A nanobody against a DUF4873 domain

An arginine, long and positively charged, stands beside a glycine on one strand of this binding site. The target is a DUF4873 domain-containing protein from Actinomycetota, possibly a single domain of it, and the site lies mostly on its beta strands. The binder is a 126-residue nanobody, numbered sequentially rather than by an antibody scheme. Every structure and every verdict on binding here is computed, not measured.

Target: MTETMTETYTGPVRVLLTDGAVLTTGQAQLEPDPETGSWRGTLQVLRGTAVAGKALVVDIEIPGGGKGRAQLVPVGEQGDRSYSKVIGLGSRPF

Starting binder: QVQLVESGGGSVQAGGSLRLSCAASGNTSIIARLGWFRQAPGKEREGVAALNSWFGTTYYADSVKGRFTVSLDNAKNTVYLQMNSLKPEDTALYYCAAKLPGLGRRPLLESEYDYWGQGTQVTVSA

Each candidate adds mutations to the template, the best design so far, and is compared with it.

Introduced into the starting binder, I30E/F55M is a large setback for predicted binding. In the template, Ile30 of CDR1 rests on target Val75, Gly76, Gln78 and Tyr83, and Phe55 of CDR2 lies against target Arg40, Gly41 and Lys85. The candidate has no reliable pose, so its contacts are unknown. Either the new charge or the lost ring could be responsible.

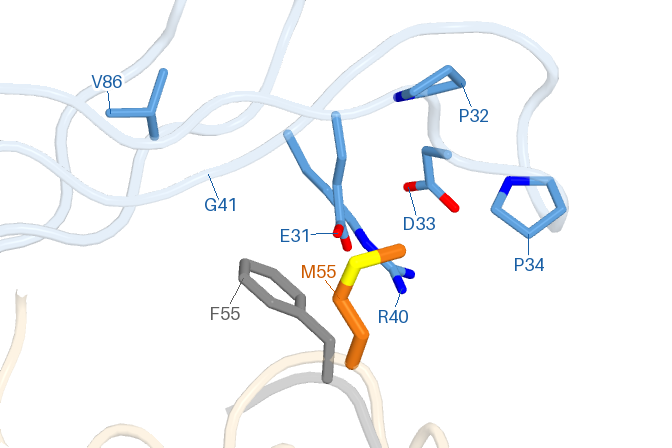
F55M laid onto the earlier pose near target Arg40 and Gly41, with the old side chain gray, the new one orange and target residues blue. Each close-up shows one of several predicted models, with close polar atoms joined by dashes; the description keeps to bonds found in a majority of the models.

With W54E/F55D, the binder is expected to hold the target far more loosely. Trp54 of CDR2 ordinarily covers target Thr42, Val75 and Lys85. Acids might seem to suit the target's Arg40 and Lys85, but no credible pose emerges. Those side chains also have long hydrocarbon stems, which rings probably cover better.

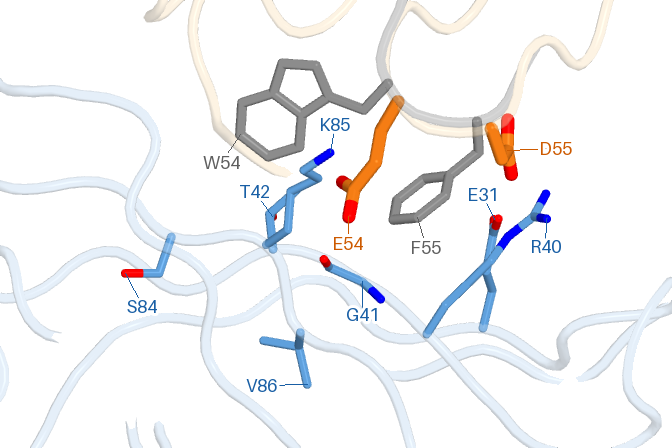
W54E/F55D laid onto the earlier pose, near target Arg40, Thr42 and Lys85.

F55L/L103W is predicted to impair binding severely. Leucine keeps binder position 55 hydrophobic but gives up the flat ring, while tryptophan enlarges a CDR3 residue that leans on target Thr10. The model cannot place this candidate with confidence, and the two effects cannot be separated.

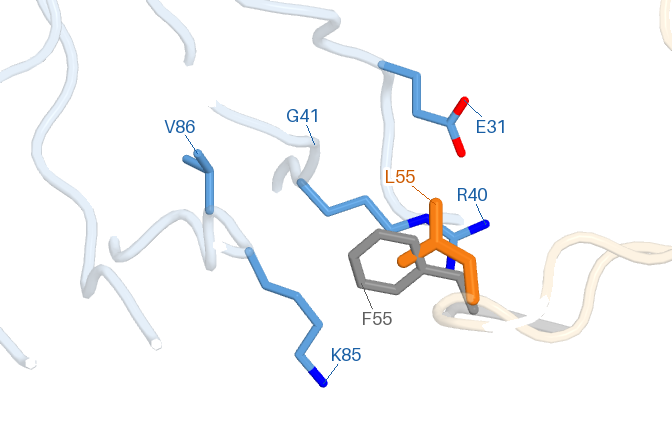
F55L beside target Arg40, Gly41 and Lys85.

The F55N/T57I change seems to hurt in the model. It trades the binder's ring for a small amide and removes the Thr57 hydroxyl, which hydrogen-bonds to target Arg40. The pose is again uncertain, plausibly because both holds on that arginine go together.

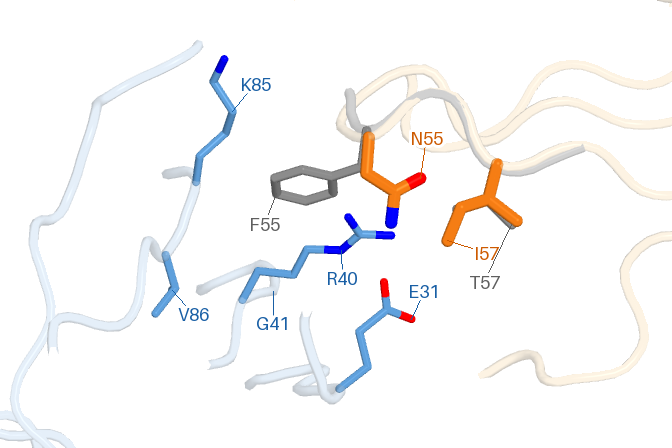
F55N/T57I laid onto the earlier pose, near target Arg40 and Lys85.

Variant W54Q/T57Y shows a large loss in predicted affinity. Glutamine cannot offer the broad face that Trp54 presents to target Thr42 and Val75, and tyrosine holds its hydroxyl much farther out than Thr57 does. No dependable pose shows which matters more.

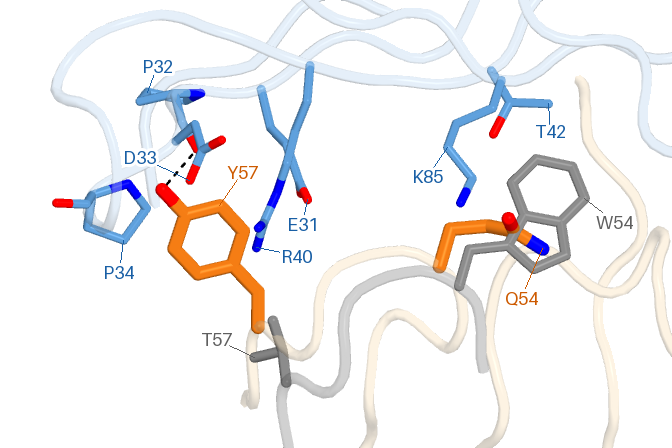
W54Q/T57Y near target Arg40, Thr42 and Lys85.

In this binder, I30H sharply reduces predicted binding and leaves no trustworthy pose. As a lone mutation, it points directly at position 30. The target patch between Val75 and Tyr83 appears to prefer a branched hydrocarbon to a polar ring.

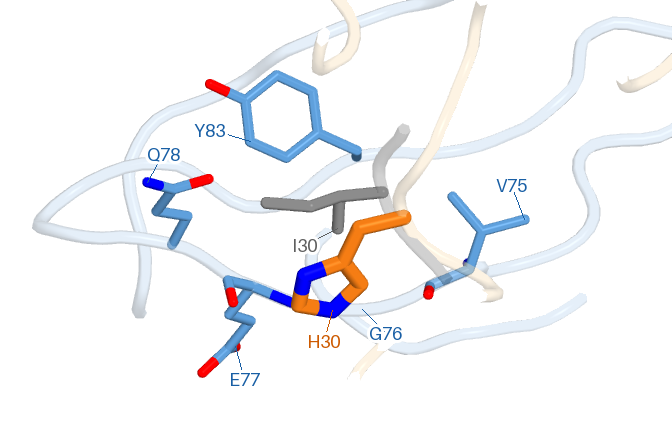
I30H among target Val75, Gly76, Gln78 and Tyr83.

I30N/L100K is a major setback for modelled binding. Lysine replaces a CDR3 leucine that only grazes target Gln78, and asparagine puts a polar group on the patch that Ile30 covers. The placement is unreliable, but the result agrees with the other polar substitutions at 30. The template is still the starting binder.

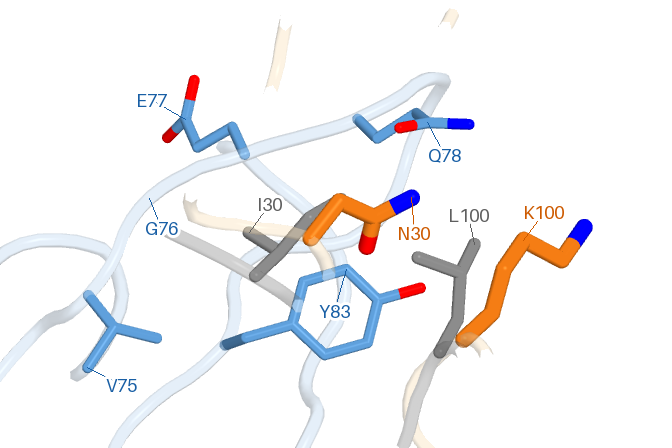
I30N/L100K laid onto the earlier pose, near target Val75, Gln78 and Tyr83.

With F55W/L103F, the binder is predicted to bind more tightly, and this candidate becomes the template. The partners are unchanged: Trp55 lies on target Arg40, Gly41 and Lys85, and Phe103 on target Thr10. Larger flat surfaces may cover them more fully, though neither mutation can be credited alone.

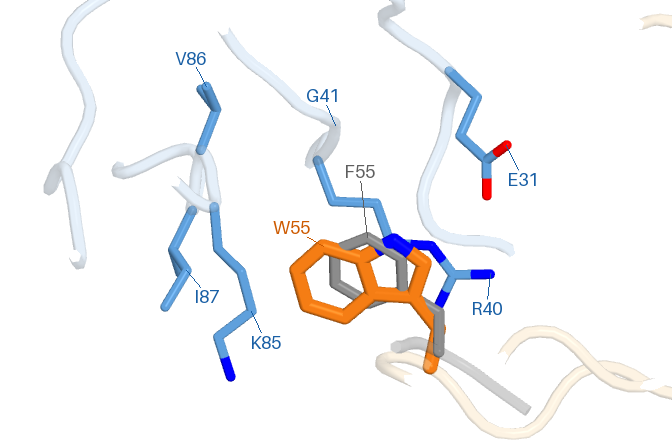
F55W against target Arg40, Gly41 and Lys85.

S29G/L100I is predicted to improve binding, and both mutations carry forward. Glycine gives up the hydrogen bond from Ser29 in CDR1 to the backbone of target Val75, and binder Ile30 slips off that valine. Ile100, like the leucine, merely brushes target Gln78 and Tyr83. These contacts do not explain the gain.

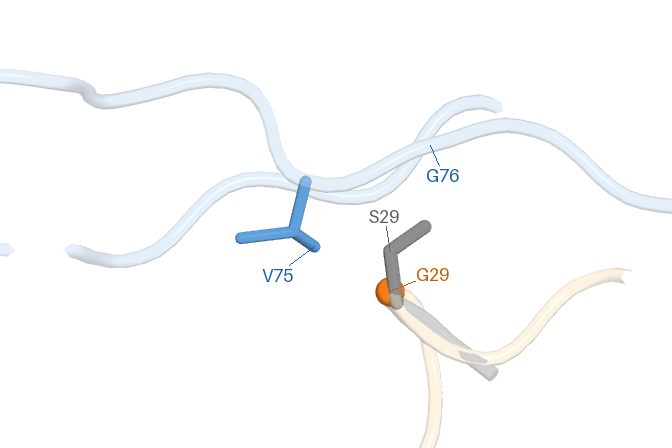
S29G beside target Val75 and Gly76.

The A32V change seems to help in the model and joins the template. The CDR1 alanine has no steady contact, and valine only just reaches target Thr42. Elsewhere, binder Ile30 regains target Val75, and Arg105 of CDR3 gains a hydrogen bond to the backbone of target Leu30 and a salt bridge with target Glu31. The extra bulk may act indirectly, by settling the loops.

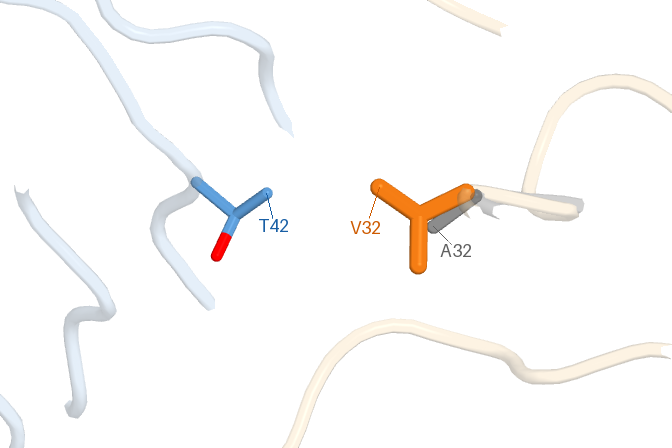
A32V next to target Thr42.

Variant G29S/R105G shows essentially no change in predicted affinity, so the template stays. Ser29 restores the bond to the target's Val75 backbone, and binder Pro101 picks up target Gln44. Gly105 abandons the arginine's hydrogen bonds to target Thr8, Thr10 and the backbone of Tyr9 and Leu30, along with the Glu31 salt bridge. Gains and losses may cancel, or these polar contacts may be worth less than they look.

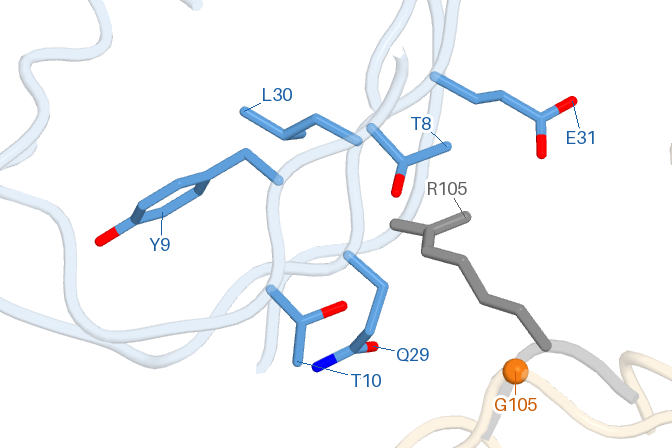
R105G near target Thr8, Thr10, Leu30 and Glu31.

In this binder, W54F/P101S reduces predicted binding and is not kept. Pro101 of CDR3 sits on target Thr42 and Tyr83, whereas serine hardly reaches Tyr83. The pose shifts: Phe54 keeps target Thr42 and Val75 but trades Ser84 and Lys85 for Tyr83. Binder Gly104 gains a backbone bond to target Gln29, while Arg105 lets go of target Thr8 and Tyr9. Losing the rigid proline may unsettle CDR3.

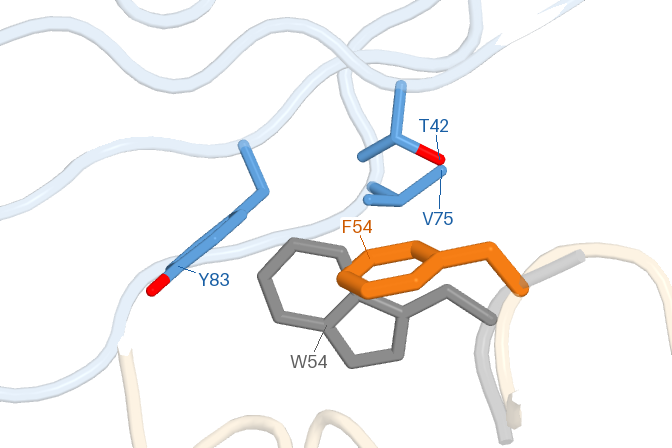
W54F near target Thr42, Val75 and Tyr83, with the old binder laid onto the new pose.

Introduced into the template, W55F/R105G is a setback for predicted binding and is dropped. Phe55 keeps target Arg40 and Lys85 and adds Gly41, and binder Thr57 bonds to Arg40 again. Gly105 forfeits the contacts around target Thr8 and Glu31, this time without a restored Ser29. That loss is the likelier cause.

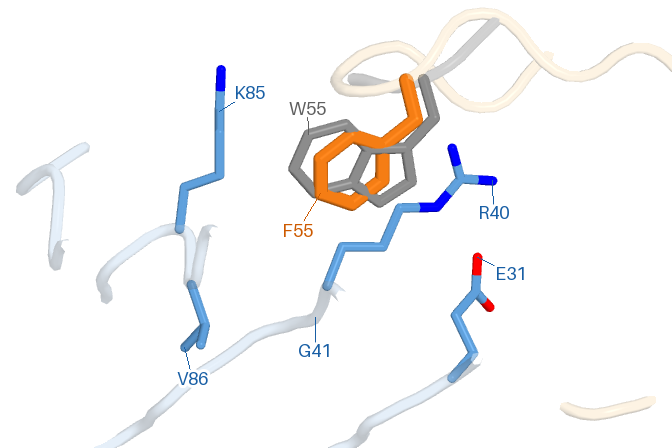
W55F beside target Arg40, Gly41 and Lys85.

Once G29S/L108Y is adopted, the binder is expected to bind more tightly, making this the new template. Ser29 recovers its hydrogen bond to the target's Val75 backbone, now with Arg105 in place. Position 108 in CDR3 has no steady target contact as leucine or tyrosine. The serine is the visible difference, but an earlier candidate improves while losing it, so its share is uncertain.

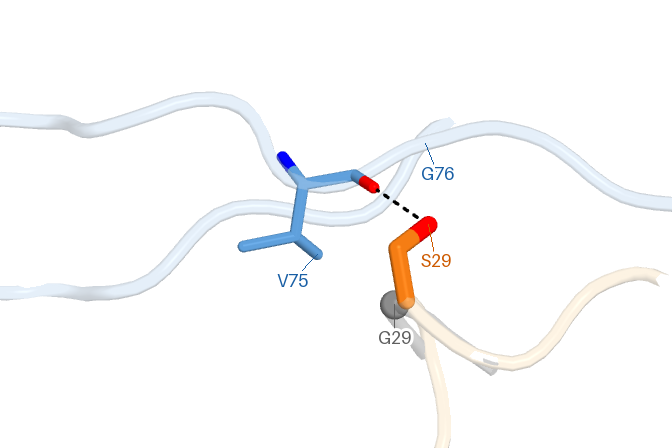
G29S beside target Val75 and Gly76.

W54F/W55F is expected to improve binding, and the pair is retained. Phe54 holds target Thr42, Val75 and Lys85 but releases Ser84, while Phe55 stays on Arg40 and Gly41 and leaves Lys85. Binder Gly102 loses a backbone bond to target Gln29. The contacts offer no clear reason, though two smaller rings may fit better side by side. The result also casts suspicion on P101S and R105G, their partners in the earlier losses.

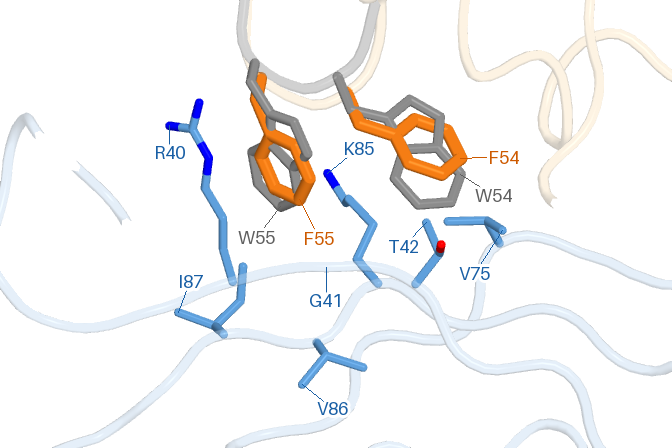
W54F/W55F against target Arg40, Thr42, Val75 and Lys85.

The P101F/R105F change seems to hurt badly in the model and is discarded. Phe101 adds target Leu43 and Gln44 to the proline's partners. Phe105 lies on target Thr8, Gln29 and Glu31 but cannot make the arginine's hydrogen bonds or salt bridge. Binder Phe55 and Phe103 gain packing, yet Asn27 and Tyr115 lose their bonds to target Gln78, and Ile30 leaves Val75. The added bulk apparently comes at the expense of specific contacts.

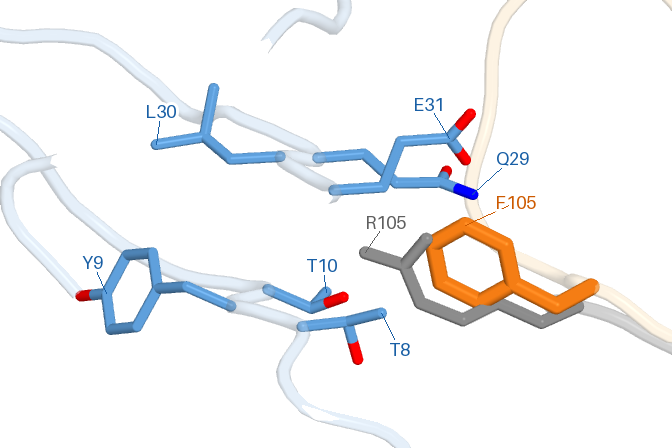
R105F near target Thr8, Gln29 and Glu31.

The best design is the template formed by W54F/W55F. It differs from the start by A32V/W54F/L100I/L103F/L108Y, has a confidently modelled interface, and is predicted to bind far better.

Final binder: QVQLVESGGGSVQAGGSLRLSCAASGNTSIIVRLGWFRQAPGKEREGVAALNSFFGTTYYADSVKGRFTVSLDNAKNTVYLQMNSLKPEDTALYYCAAKIPGFGRRPYLESEYDYWGQGTQVTVSA

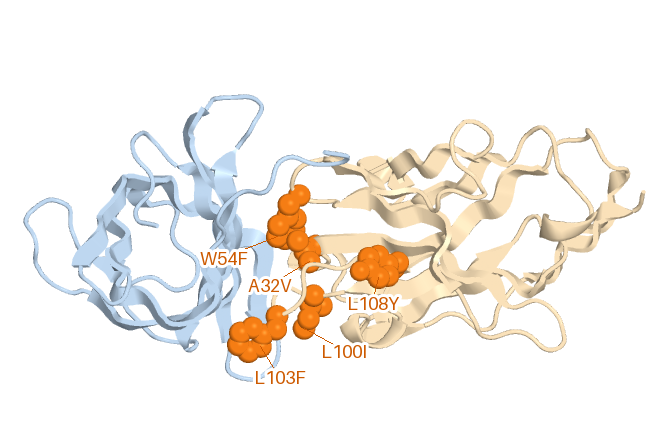
The whole final complex, with the target pale blue, the binder pale orange and side chains that differ from the start as orange spheres.

Against this target, the predictions favor a branched hydrophobic residue at binder position 30, covering target Val75, Gly76, Gln78 and Tyr83, and aromatic rings at 54 and 55, over target Thr42, Val75, Lys85, Arg40 and Gly41. Paired phenylalanines fare best. The predictions also favor valine at 32 and, on evidence from paired mutations only, proline at 101 against target Thr42 and Tyr83 and arginine at 105 reaching target Thr8, Thr10 and Glu31. Polar binder residues complete the modelled interface, with Ser29 bonding to the target's Val75 backbone and Asn27 and Tyr115 to its Gln78. Ile100, Phe103 and Tyr108 arrive in improved candidates but are never tested alone. The predictions argue against polar residues at 30, nonaromatic residues at 54 or 55, even acids facing the target's positive charges, and replacing Pro101 and Arg105 together with bulky rings.